# An antibody Fv against a Rhodocyclales glutaredoxin family protein

A loop tryptophan is the most distinctive residue of the site studied on this target, a glutaredoxin family protein from Rhodocyclales. In the starting antibody Fv, the heavy chain gathers around this tryptophan, while the light chain lies against a neighbouring helix and strand. All structures and binding outcomes described here are computed predictions, not measurements.

Target sequence: MAALRVLIHEWCHLCHDLLTDLAPVARELELSVEVVDLAGEPELEARWGEFVPVVMAGDKALCHYHLDADAVRAHFRNFR

Starting Fv: VH: EVQLVESGGGLVQPGGSLRLSCAASGFTFSRTGMTWVRQAPGKGLEWVSVIDSDGDTDYADSVKGRFTISRHNSKNTLFLQMNSLRAEDTAVYYCARDIAPGVWSVWGQGTTVTVSS VL: DIQMTQSPSSLSASVGDRVTITCRASQSIGDDLNWYQQKPGKAPKLLIFASVYRLTGAPSRFSGSGSGTDFTLTISSLQPEDFATYYCQQSDEDSPPTFGQGTKLEIK

Structure prediction before any mutation:
Amino acid sequence: MAALRVLIHEWCHLCHDLLTDLAPVARELELSVEVVDLAGEPELEARWGEFVPVVMAGDKALCHYHLDADAVRAHFRNFR
Amino acid sequence: EVQLVESGGGLVQPGGSLRLSCAASGFTFSRTGMTWVRQAPGKGLEWVSVIDSDGDTDYADSVKGRFTISRHNSKNTLFLQMNSLRAEDTAVYYCARDIAPGVWSVWGQGTTVTVSS
Amino acid sequence: DIQMTQSPSSLSASVGDRVTITCRASQSIGDDLNWYQQKPGKAPKLLIFASVYRLTGAPSRFSGSGSGTDFTLTISSLQPEDFATYYCQQSDEDSPPTFGQGTKLEIK
């Protein structure tokens, strides 16, 4: 099962908006989504904190701040 | 590591008062909403009160006028002042951090309040 | 206030079973439905929020679905450590947060 990880901060307006936009795309592509709260992740916070929210596939960032649905679809097109 | 540690629970007579504290660490306390949730013995979970990052508060109807939530941001501490306690306030009280409004990602271990004569 | 009704109140299942727990809201809450696991003597643990999003630390065998008034938590292959009580909770911003009454899951 293909999966996405979304890196977030608590009480983050952009994060909420991105997750709202992501839900239908993840459903369309049959992806599971794991959400990572960076408060407990010092190494990820150091690397990605300024870019939150970040949509990740494995170690690759597909988009940040705002959902790029086309980037997500393109990434998983070849792995379906 | 994100941690929440409650204290201040105990045995109190009806009509008495208690003040609960919740010490927070491992995150930027001043930027998050904080919540109290309670659980009576053998019962389900009940939301009690929330305080947001701006200091705005809200309360369950069952505790309005008797309980006051507050925060001290420079000391990373959340409080619940409980006055005019009743037997039905007997519960384990948890503090929780809101990852989003009304979504509680981190909980303390709880502190027990027993209201009995 | 928005009432949350869970089904069933309790169930017994065997290791390896697929388990489904449902939650119904008395009015539409969009996707604002969260799932918690609570083991005896412990604080609740957030598993799923916004109906479908699994928080890191929750095992991948847990999944959520639903929108509006009807929501489902699924455990794809039950493990012995999944013995617990499960609560749904709505976080609609226009209403006070409310919990379902809980579903006690016992492992046969």

Binder residues carry the prefix H: (heavy chain) or L: (light chain), and target residues carry none. Numbering is sequential along each chain. Each round mutates the template, meaning the best design so far, and only a mutation that improves on it is carried forward.

## CDR-L2 and CDR-H3

Round 1 tests L:Y53G in CDR-L2. The tyrosine rests against L19, A23, V33 and V35 and hydrogen-bonds to the backbone of L19 and A23. Applied to the template, the mutation yields a far looser predicted binder. Glycine only grazes V33 and V35, and L:R54 loses its packing and salt bridge with E34. New light-chain contacts with I8, H16 and A23 do not compensate, probably because nothing replaces the ring between helix and strand.

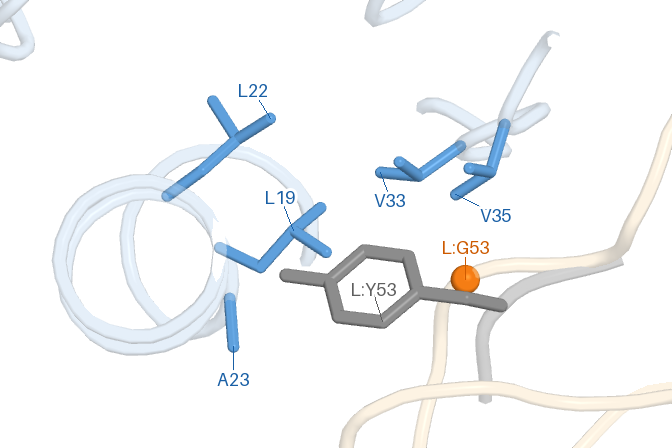
L:Y53G is shown with the old side chain in gray, the new residue in orange, and target L19, L22, A23, V33 and V35 in blue. The close-ups each come from a single predicted structure, whose polar contacts are dashed; the text goes by what most predictions agree on, which may be fewer bonds.

Round 2 tests H:I99A in CDR-H3, where isoleucine contacts I8, E10 and D37 and shares a main-chain hydrogen bond with W11. If this mutation goes ahead, the template is predicted to be by far the better binder. Alanine retains only the E10 contact, and H:D52 no longer meets W11. A larger hydrophobic side chain seems necessary to seat the loop for its backbone bond.

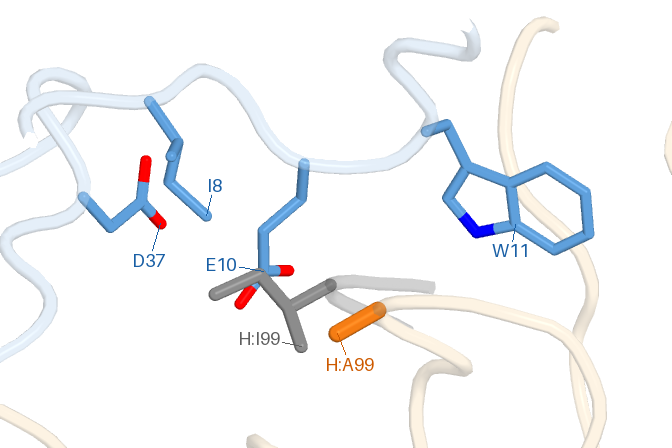
H:I99A is shown with target I8, E10, W11 and D37.

Round 3 tests L:L55N, at a CDR-L2 leucine that only brushes V35. The resulting complex is expected to be far looser than the template's. The mutant cannot be placed reliably on the target, so its contacts are unknown. The leucine may support the shape of CDR-L2, whose flanking residues L:R54 and L:T56 hydrogen-bond to the target strand.

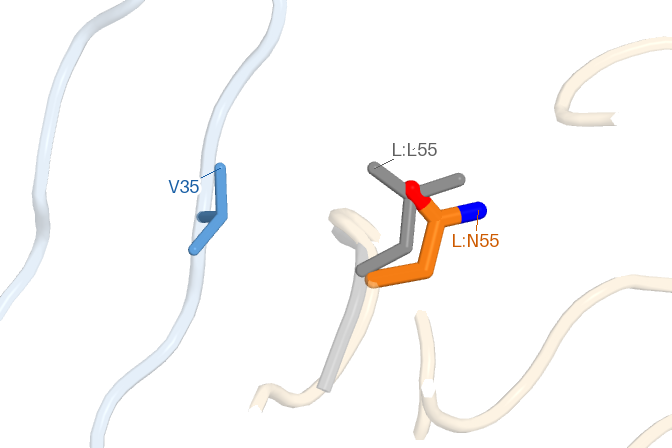
L:L55N is shown beside target V35.

## CDR-H1 and CDR-L2

Round 4 tests H:R31L in CDR-H1, where arginine makes marginal contact with W11. The mutation yields a looser binder in the prediction. Leucine is just as peripheral, but adjacent H:T32 loses its contact with E10. Removing a positive charge near this acidic part of the target may contribute, although no direct contact shows it.

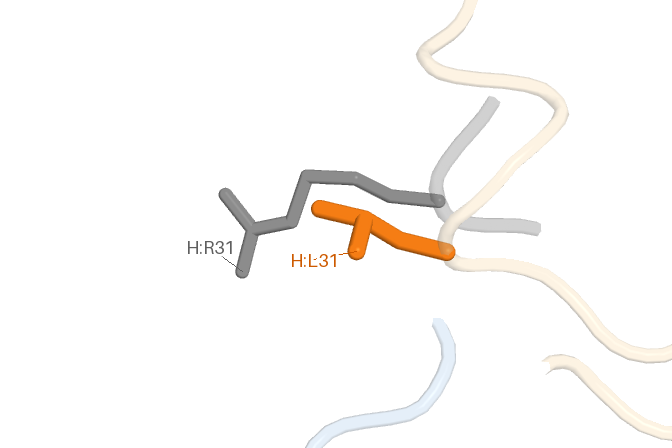
H:R31L is shown with no target residue close enough to be drawn.

Round 5 tests L:L55I, again replacing the leucine that skims V35. With this change, the template is expected to remain the better binder. Isoleucine makes only glancing contact with E34 and V35, and the salt bridge from L:R54 to E34 disappears. The penalty is smaller than with asparagine, which suggests that both hydrophobicity and leucine's particular shape support the loop.

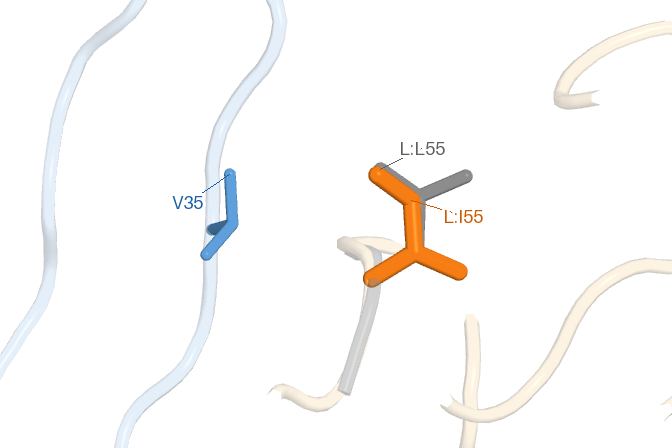
L:L55I is shown beside target V35.

Round 6 tests L:Y53W, at the tyrosine that spans helix residues L19 and A23 and strand residues V33 and V35. The complex bearing tryptophan is predicted to be far looser than the template's. No dependable binding geometry emerges. The larger ring may not fit the groove, and it lacks the hydroxyl with which tyrosine can reach the helix backbone.

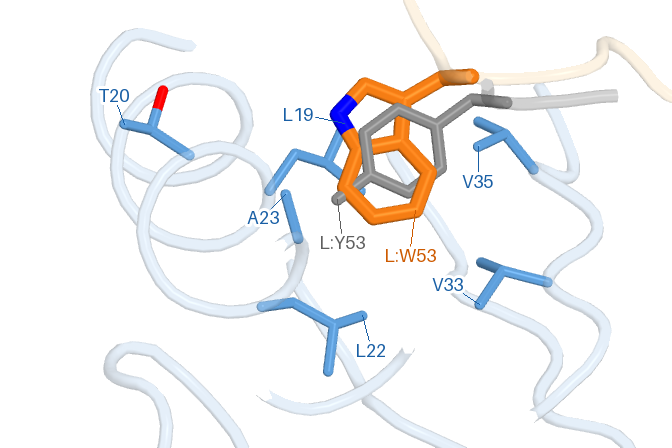
L:Y53W is shown with target L19, T20, L22, A23, V33 and V35.

## CDR-H3 at the tryptophan loop

Round 7 tests H:D98V, at an aspartate that lies against W11. The mutation yields a binder computed to be about equivalent to the template. Valine still meets W11, although H:P101 loses its own contact with that residue. The negative charge appears dispensable, and the starting design remains the template.

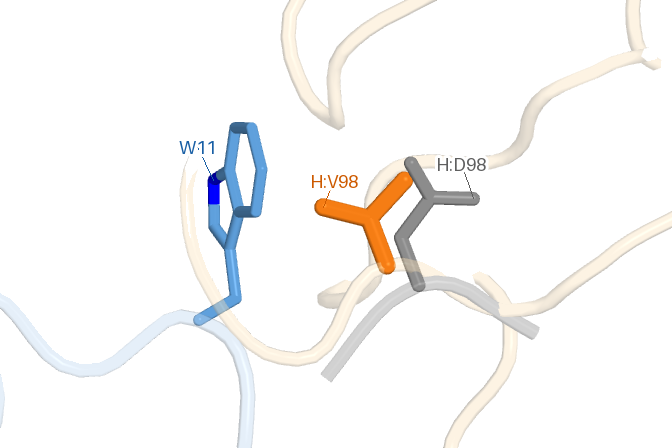
H:D98V is shown beside target W11.

Round 8 tests H:I99L. The isoleucine sits among I8, E10 and D37, with its backbone bonded to that of W11. If the mutation goes ahead, the template is predicted to be outperformed, so H:I99L is carried forward. Leucine has the same partners and the same hydrogen bond, leaving the gain unexplained by contacts alone. Moving the branch away from the backbone may ease the fit while preserving the bulk that alanine lacks.

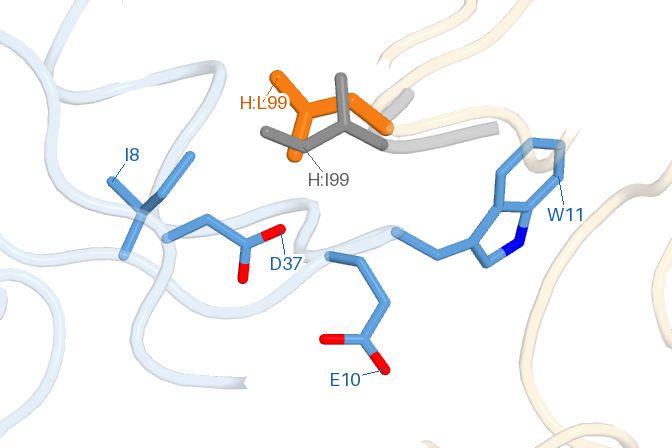
H:I99L is shown with target I8, E10, W11 and D37.

Round 9 tests H:R97G. In the new template, this arginine leans on E10 and forms a salt bridge with D37. The modelled complex with glycine is looser than the template's. Glycine has no persistent contact with the target, and the loss of a positive charge beside these acidic residues is the likely cost.

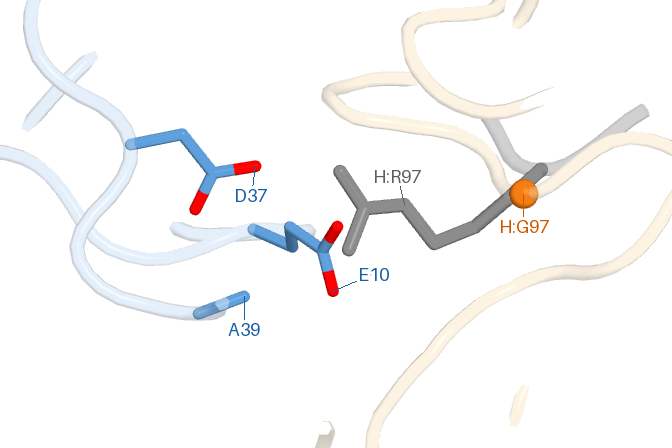
H:R97G is shown with target E10, D37 and A39.

## The helix around L19

Round 10 tests L:Y53V, replacing the tyrosine that bonds to the helix backbone and covers L19, A23, V33 and V35. Applied to the template, it yields a much looser predicted binder. Valine reaches only L19 and V35, and the Fv shifts on the target. The heavy chain picks up contacts with H9, A39 and G40 but gives up some of its packing against E10 and W11. Taken with glycine and tryptophan, this suggests that the groove favors tyrosine's combination of size and hydrogen bonding.

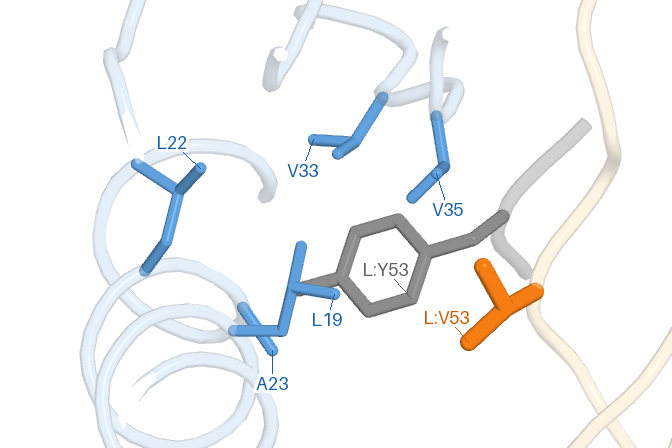
L:Y53V is shown with target L19, L22, A23, V33 and V35.

Round 11 tests H:A100F, at a CDR-H3 alanine that scarcely reaches W11. With this mutation, the template is expected to be surpassed, and H:A100F joins H:I99L. Phenylalanine settles against I8, C15, H16 and L19. Its ring probably buries a largely hydrophobic patch that a methyl group is too short to cover.

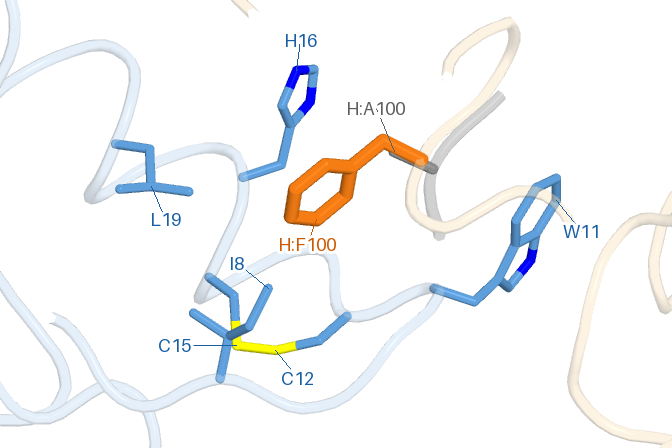
H:A100F is shown with target I8, W11, C12, C15, H16 and L19.

## The rim around W11

Round 12 tests H:D98E, lengthening the aspartate that touches W11. The predicted complex is about as tight as the template's. Glutamate keeps the contact, while a hydrogen bond from H:S53 to W11, present in the template, is lost. As with valine, the position seems tolerant of different side chains.

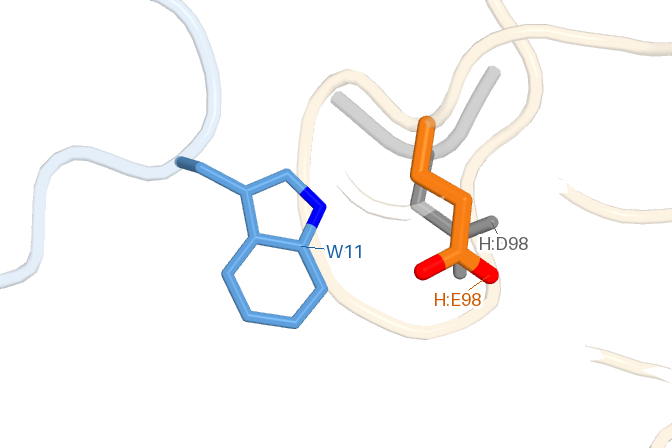
H:D98E is shown beside target W11.

Round 13 tests H:D52S in CDR-H2, at another aspartate resting against W11. If it goes ahead, the template is predicted to be roughly matched. Serine maintains the contact, which suggests that the carboxylate adds little here.

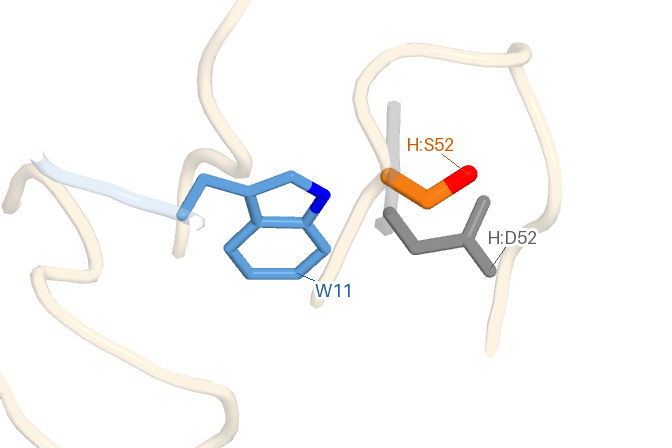
H:D52S is shown beside target W11.

Round 14 tests H:P101A, at a CDR-H3 proline that also borders W11. The complex bearing alanine is expected to differ little from the template's. Alanine still touches W11, so the proline ring appears unnecessary for this contact. None of these rim mutations is carried forward.

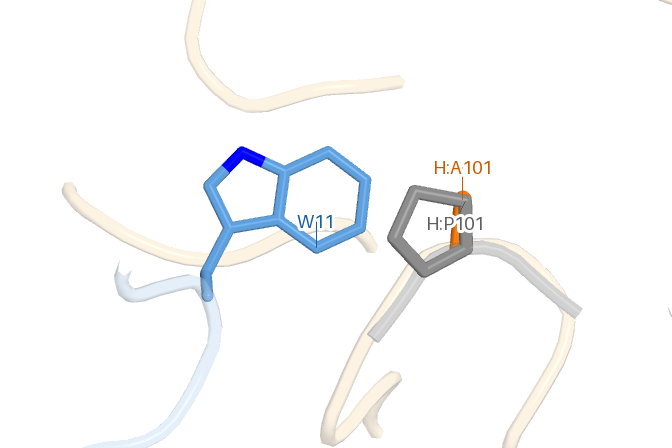
H:P101A is shown beside target W11.

## The helix around R27

Round 15 tests L:V52I in CDR-L2, where valine lies just within reach of R27 and V33. The mutation yields a tighter predicted binder and is kept. Isoleucine packs against A23 and R27, and neighbouring L:S51 gains a hydrogen bond to R27. The extra carbon probably closes a gap against the helix and may steady the arginine for that bond.

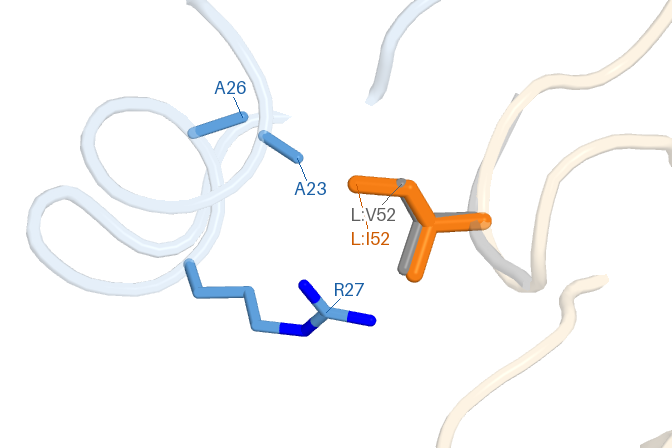
L:V52I is shown with target A23, A26 and R27.

## The whole interface

The best design combines H:I99L, H:A100F and L:V52I. It is predicted to bind far better than the starting Fv, and its interface is modelled with confidence.

Final Fv: VH: EVQLVESGGGLVQPGGSLRLSCAASGFTFSRTGMTWVRQAPGKGLEWVSVIDSDGDTDYADSVKGRFTISRHNSKNTLFLQMNSLRAEDTAVYYCARDLFPGVWSVWGQGTTVTVSS VL: DIQMTQSPSSLSASVGDRVTITCRASQSIGDDLNWYQQKPGKAPKLLIFASIYRLTGAPSRFSGSGSGTDFTLTISSLQPEDFATYYCQQSDEDSPPTFGQGTKLEIK

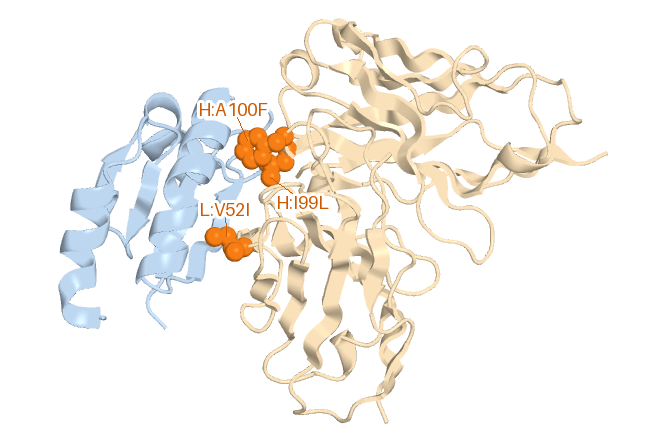
The final complex is shown with the target in pale blue, the binder in pale orange, and the side chains from H:I99L, H:A100F and L:V52I as orange spheres.

On the heavy chain, the predictions favor a CDR-H3 that pairs hydrophobic bulk with a positive charge. H:L99 fits among I8, E10 and D37 while its backbone bonds to W11, aromatic H:F100 covers I8, C15, H16 and L19, and H:R97 forms salt bridges with E10 and D37. Arginine is also preferred to leucine at H:31. Around W11, positions H:52, H:98 and H:101 accept the substitutions tried without a predicted gain.

On the light chain, they favor tyrosine at L:53 between helix and strand, with isoleucine at L:52 reaching A23 and R27. L:R54 and L:T56 bond to the strand's backbone and to E34, and leucine is preferred between them despite its slight contact with the target.

The predictions argue against shrinking or enlarging L:Y53, truncating H:97 or H:99, and placing asparagine or isoleucine at L:55. They favor keeping these anchors and supports while adding hydrophobic bulk where a short side chain leaves the target helix uncovered.